The target was a putative integrase N-terminal domain-containing protein.

Target sequence: MDDLTYTLRQLCQRNRDGSHATQADRLRALTLVSRQLREAGFRQMRAGSLKGKHVDTLVERWQAEGLSTGTLKNRMAHLRWWAEKVGKAGIIPADNARLGIPERQHVTNADKSKTLGDAL

Starting nanobody, numbered sequentially along its chain: EVQLVESGGGLVQPGGSLRLSCAASGFTFDDNYRIGWVRRAPGKGEELVAYIGVRYGYTWYADSVKGRFTISADISKNTAYLQMNSLRVEDTAVYYCARRVYDDETDKYEIYWGQGTLVTVSS

This is the structural model for those sequences.
């Protein structure tokens, strides 16, 4: 077991937020996230090593895989939980639209393009 | 030193095509960046036209250009391309290449801009 998976498991065990089903889903999602970060070449990470570049890398992968909006939102919820628990909530924008994840509301692309630094 | 050099602009009739290039130097390949195109039309603000994430190849297009423009990258040449087909008068603008690069010291992205290349679509 690599250091990131181990320290994420410990983080989940120390912070048993939500129902048992929610906790199990979080552990599954963060275990997947740990594997995907390792596949992207982010080695020797621990749970506290999370940075904005890791979030952007994961989101680009999931968008390229064509995952549903609901799946993307669920994974973002677990990433936000992780970031909050390690004191880094600020590295993830609160609005999923700034990450390029569509909301189910009708929002014009002009509104999205006004945030060039977040989108690009 | 980071440099972005655009080329391929010019004058074209409506319905025509152009291919823009953006050659980057002073960077090593880093799978964790995006490169794209921003345009500024006379009297208007900036519009993000398209970008490509170089690691997974995810592409994004503004609704105004979807189906007409195609972005691509040749990582070995550190170059991005914007193929512009079915051009319209409203596509007339200065097109800037932009690259977003992560700064480990600040944990923030920095954006580097080219000098721009003029595209004029006119009869």
């Amino acid at each position: 077991m690599d250091d990131l998976t181990y320290t994420l498991r410990q983080l989940c065990q120390r912070n048993r937020d939500g129902s048992h089903a929610t906790q199990a889903d979080r552990l599954r999602a963060l275990t997947l996230v740990s594997r995907q970060l390792r596949e992207a070449g982010f080695r020797q990470m621990r749970a506290g090593s999370l940075k904005g570049k890791h979030v952007d890398t994961l989101v680009e992968r999931w968008q390229a895989e064509g995952l549903s909006t609901g799946t993307l939102k669920n994974r973002m919820a677990h990433l936000r939980w992780w970031a909050e628990k390690v004191g880094k909530a600020g590295i993830i924008p609160a609005d999923n639209a700034r990450l390029g994840i569509p909301e189910r509301q009708h929002v014009t692309n002009a509104d999205k393009s006004k945030t060039l630094g977040d989108a690009l | 030193e980071v440099q972005l050099v655009e080329s391929g602009g010019g004058l074209v009739q409506p319905g025509g095509s152009l291919r823009l290039s953006c050659a980057a130097s002073g960077f090593t390949f880093d799978d964790n960046y995006r490169i794209g195109w921003v345009r500024r039309a006379p009297g208007k603000g900036e519009e993000l036209v398209a970008y490509i994430g170089v690691r997974y190849g995810y592409t994004w297009y503004a609704d105004s250009v979807k189906g007409r423009f195609t972005i691509s990258a040749d990582i070995s040449k550190n170059t991005a391309y914007l193929q512009m087909n079915s051009l319209r008068v409203e596509d007339t603008a200065v097109y800037y290449c932009a690259r977003r690069v992560y700064d480990d010291e600040t944990d923030k992205y920095e954006i580097y801009w080219g000098q721009g290349t003029l595209v004029t679509v006119s009869s």

Every structure and binding outcome here is a prediction from a modeled interface, not a measurement.

## Trial 1: V54I + Y56N + Y102E

V54I + Y56N + Y102E was predicted to bind far worse than the starting design, which remained the incumbent. In the binder's CDR2, Y56 had rested against target T57, E60 and R61 while V54 grazed E60. In CDR3, Y102 had lain against target K51 and K53. The variant could not be placed reliably, and no single mutation could be blamed.

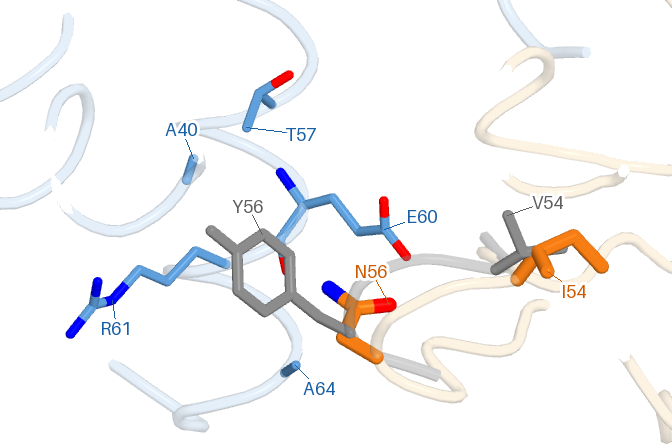
Y56N and V54I laid onto the earlier pose near target T57, E60 and R61, with old side chains gray, new ones orange and target residues blue. Here and below, any dashes link polar atoms that lie close in one sampled model; only those that persist from model to model count as bonds in the text.

## Trial 2: Y56G

With Y56G alone, predicted affinity fell sharply. Glycine removed the ring that had covered target T57, E60 and R61, and no dependable pose remained. The tyrosine probably anchored CDR2 on this helix.

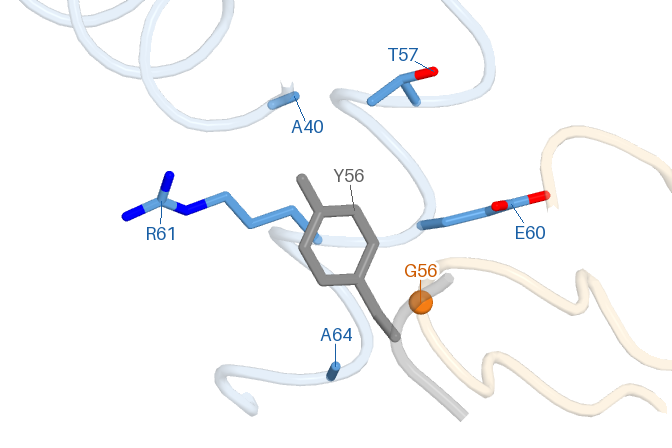
Y56G beside target T57, E60 and R61.

## Trial 3: Y109F

Y109F was predicted to bind better and became the incumbent. This CDR3 tyrosine had both touched and hydrogen-bonded to target D56; phenylalanine kept only the packing. The bond may not have repaid the cost of taking the hydroxyl out of water.

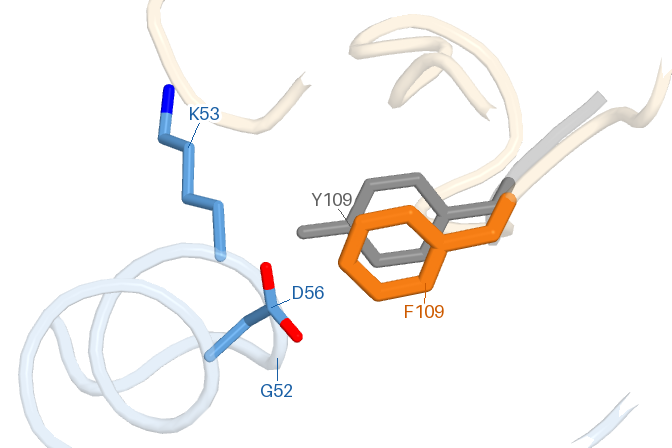
Y109F near target G52, K53 and D56.

## Trial 4: G53D + R55N + Y56R

G53D + R55N + Y56R was far inferior by the score, with no trustworthy pose. The mutations replaced the binder's Y56 ring and its R55, which had hydrogen-bonded to the backbone of target A40. They also put an aspartate near target E60, where like charges might repel.

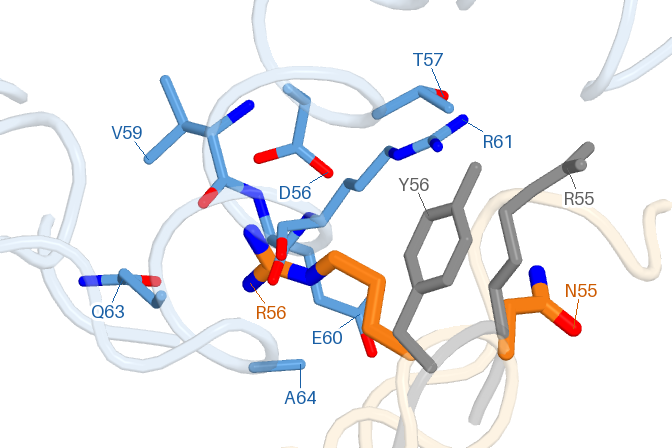
Y56R and R55N laid onto the earlier pose near target T57, E60 and R61.

## Trial 5: E110I

E110I left predicted affinity about level and was not kept. The pose shifted, but neither glutamate nor isoleucine at this CDR3 position made lasting contact with the target.

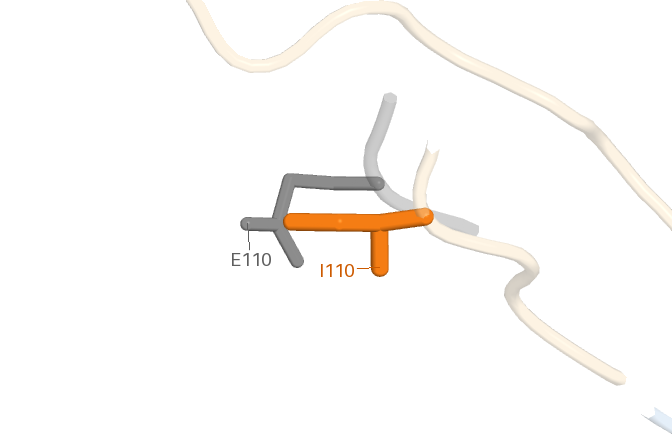
E110I, with no target residue close enough to draw.

## Trial 6: N32S + V54I + E110I

Predicted affinity rose with N32S + V54I + E110I, and all three were carried forward. In CDR1, serine gave up N32's contact with target K53 and hydrogen bond to target T57. Binder I54 only brushed target E60, as valine had, and I110 stayed unengaged.

As the pose shifted, binder Y33 met target K53 and framework L48 met target A119. That reseating may explain the gain, which could not be assigned to one mutation.

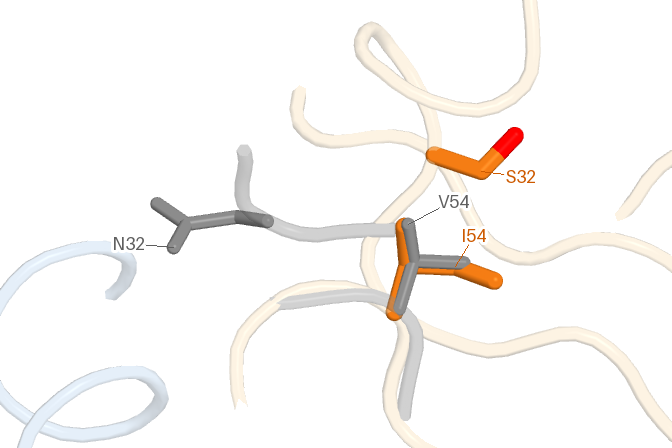
N32S and V54I, with the old binder laid onto the new pose and no target residue close enough to draw.

## Trial 7: A98P

A98P was predicted to destabilize the complex greatly. Proline pressed against target L120, which alanine had only skimmed, while binder L48 lost target A119. Those small changes hardly explained the drop; proline's rigid backbone may have strained the base of CDR3.

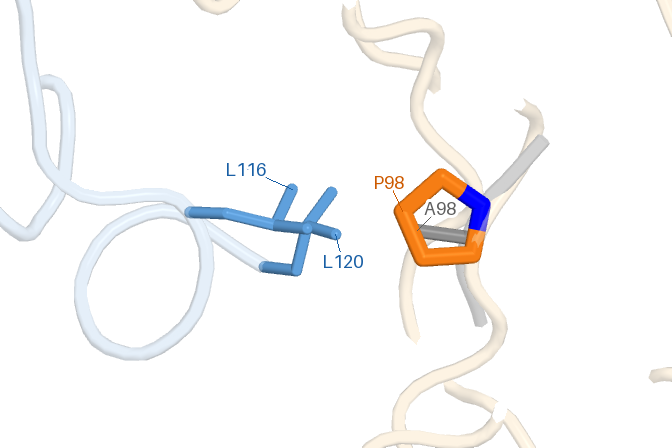
A98P near target L116 and L120, with the old binder laid onto the new pose.

## Trial 8: G57N + F109Y + I111V

G57N + F109Y + I111V was predicted to bind worse than the incumbent. Binder N57 lacked glycine's backbone hydrogen bond to target E60, and Y109 regained its bond to target D56. Where I111 had nestled against target L116 and L120, the shorter valine scarcely reached G117 and L120. The pose moved, and binder R34 switched its salt bridge from target D56 to E60. Any of these could have contributed.

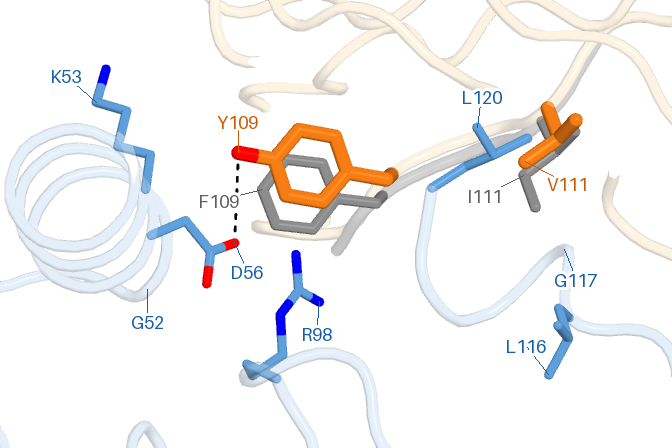
F109Y and I111V near target D56, L116 and L120.

## Trial 9: Y102Q

Predicted affinity fell steeply with Y102Q. Tyrosine had covered target G52 and K53; glutamine touched K51 and G52 and hydrogen-bonded to the G52 backbone. In the shifted pose, binder R34 and D104 lost their salt bridges to target D56 and K53, respectively. A flexible amide apparently could not replace the ring's support.

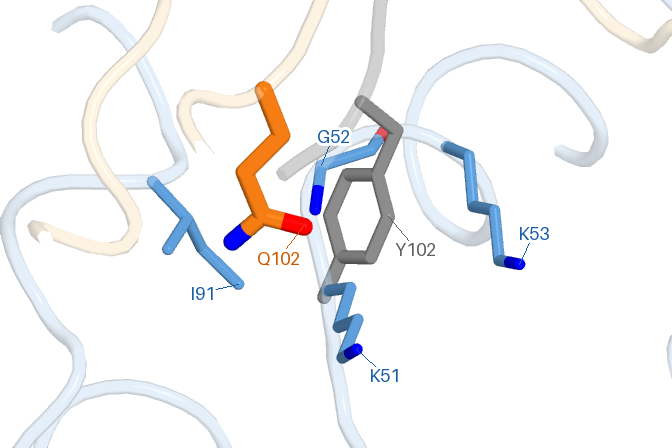
Y102Q near target K51, G52 and K53, with the old binder laid onto the new pose.

## Trial 10: Y102W

Y102W was predicted to stabilize the complex and became the incumbent. Tryptophan kept tyrosine's contacts with target G52 and K53 and added K51. Its broad face probably suited the hydrocarbon stems of the lysines, outweighing the contacts that binder L48 and W113 lost with target A119 and L116.

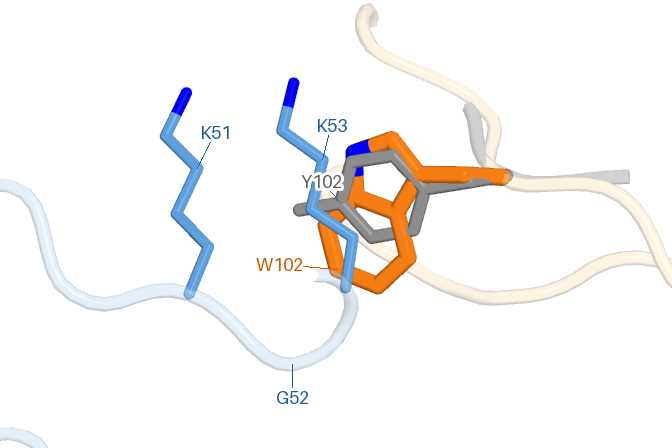
Y102W beside target K51, G52 and K53.

## Trial 11: R55G

R55G was inferior by the score. Arginine had leaned on target A40 and T57 and hydrogen-bonded to the A40 backbone, whereas glycine merely grazed target E60 in a shifted pose. The long side chain likely steadied this edge of CDR2.

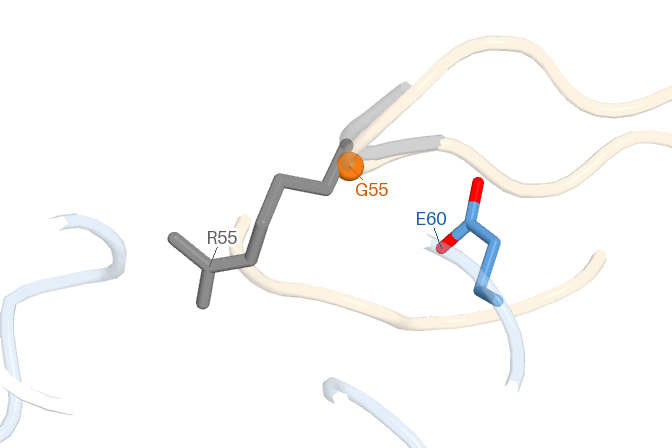
R55G near target E60, with the old binder laid onto the new pose.

## Trial 12: Y58F

Y58F was predicted to bind about equally well, so the incumbent stayed. Phenylalanine still lay against target Q63 and A64, and a backbone hydrogen bond replaced the packing against target E60. The hydroxyl of this CDR2 tyrosine seemed dispensable.

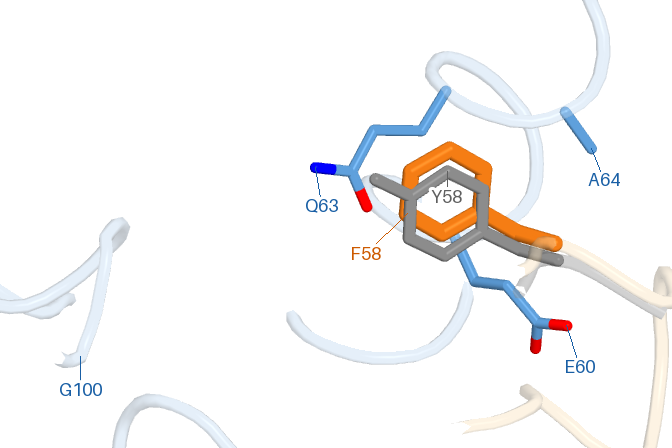
Y58F beside target E60, Q63 and A64.

## Trial 13: Y56W + Y58F + I111E

Y56W + Y58F + I111E was predicted to bind far worse, in a different pose. Binder W56 reached target A64 but lost T57 and the backbone bond to E60. Binder E111 met target P102 instead of G117 and L120. Since Y58F alone had been neutral, suspicion fell on tryptophan's bulk, the charge replacing a hydrophobic contact, or both.

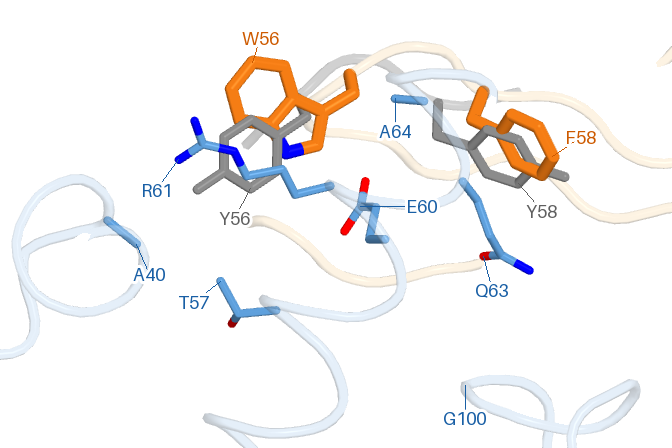
Y56W and Y58F near target T57, E60, R61 and A64.

## Trial 14: F109Y

The reversion F109Y was far inferior by the score. Phenylalanine had spanned target G52, K53 and D56; tyrosine held only D56, hydrogen bond included. The pose shifted, and despite new contacts with target R98 and L99, binder Y33, R34 and I111 lost interactions with target K53, D56 and L120, respectively. The hydroxyl may have competed with R34 for the aspartate.

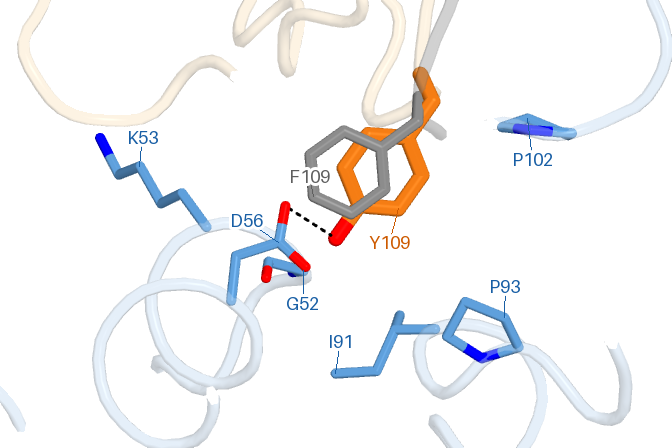
F109Y near target G52, K53 and D56, with the old binder laid onto the new pose.

## Trial 15: Y58I

Y58I lowered predicted affinity. Isoleucine touched target E60, Q63 and A64 just as tyrosine had, but the pose moved, costing binder R34 and G57 their hydrogen bonds to target A119 and E60. A branched side chain perhaps sat less well on this helix than a flat ring.

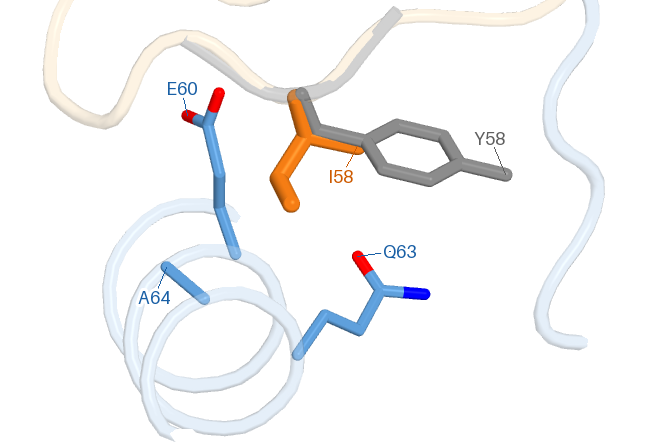
Y58I near target E60, Q63 and A64, with the old binder laid onto the new pose.

## Trial 16: Y56N

On its own, Y56N was predicted to destabilize the complex severely. As with glycine, no convincing pose emerged. The small polar amide presumably could not match tyrosine's coverage of target T57, E60 and R61.

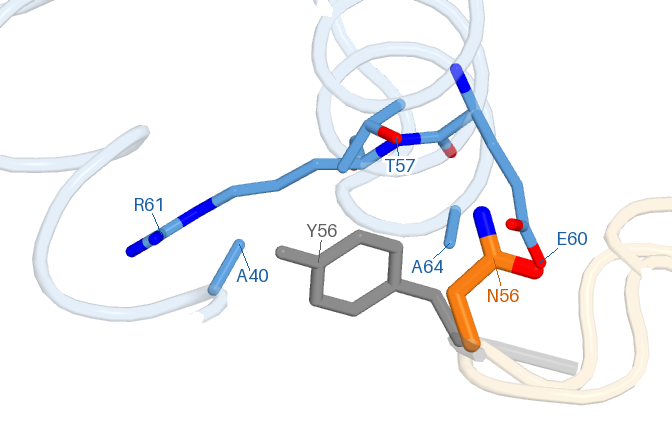
Y56N laid onto the earlier pose near target T57, E60 and R61.

## Trial 17: R34F + Y51F + Y58Q

Predicted affinity plunged with R34F + Y51F + Y58Q, and the variant's placement was uncertain. Binder R34 had formed a salt bridge with target D56 and a hydrogen bond to the A119 backbone, neither possible for a phenyl ring. Binder Y51 had rested on target A119 and L120, and Y58 on target E60, Q63 and A64. The mutations' effects could not be separated.

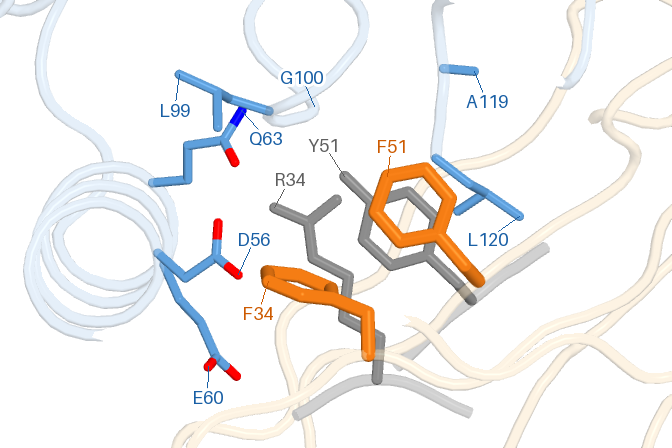
R34F and Y51F near target D56, A119 and L120.

## Trial 18: Y56H

Y56H was predicted to bind far worse. Histidine retained the backbone hydrogen bond to target E60 and contact with E60 and R61, but missed T57. The pose shifted, and binder F109 lost target K53. Being aromatic was apparently not enough without tyrosine's reach.

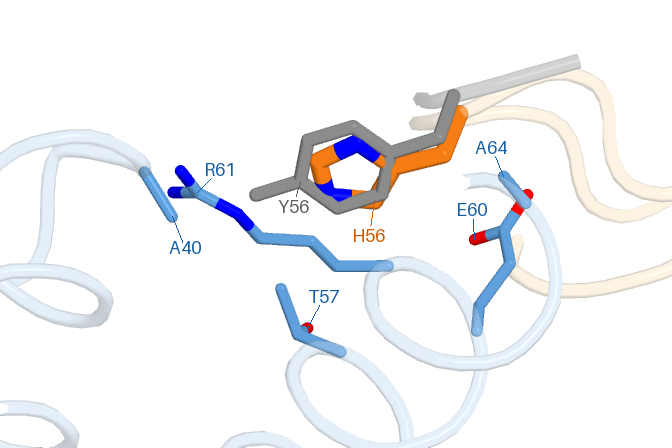
Y56H beside target T57, E60 and R61.

## The final design

The best design came from trial 10, carried N32S + V54I + Y102W + Y109F + E110I, and was predicted to bind far better than the start, with a confidently modeled interface.

Final sequence: EVQLVESGGGLVQPGGSLRLSCAASGFTFDDSYRIGWVRRAPGKGEELVAYIGIRYGYTWYADSVKGRFTISADISKNTAYLQMNSLRVEDTAVYYCARRVWDDETDKFIIYWGQGTLVTVSS

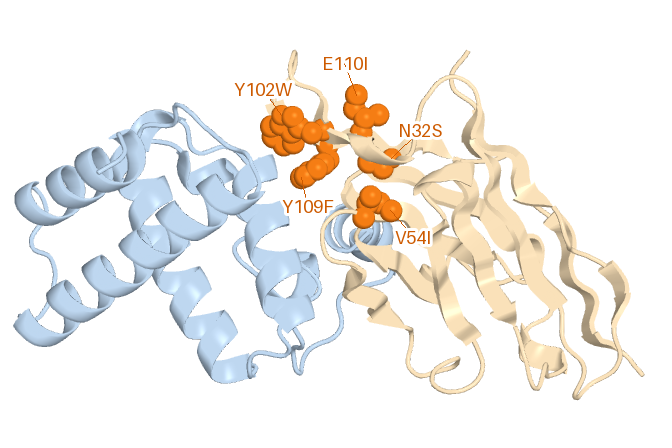
The whole final complex, with the target pale blue, the binder pale orange and side chains that differ from the start as orange spheres.

## What this target wants

The predictions favored well-fitted aromatic rings along the target's helix. In the binder, that meant tyrosine at 56 over target T57, E60 and R61; tyrosine or phenylalanine at 58 against target Q63 and A64; tryptophan at 102 across target K51, G52 and K53; and phenylalanine at 109 beside target D56.

Complementary charges surrounded them, though none was tested alone: binder R34 and R100 paired with target D56, binder D104 with target K53, and binder D107 with target K51. Binder R55 reached the backbone of target A40, while binder V38, L48, Y51 and I111 offered hydrophobic surface to the target's L116–L120 stretch.

The predictions argued against shrinking binder positions 55, 56 or 102, putting isoleucine at 58 or proline at 98, and restoring the hydroxyl at 109. At both 102 and 109, they favored broad packing over an added hydrogen bond.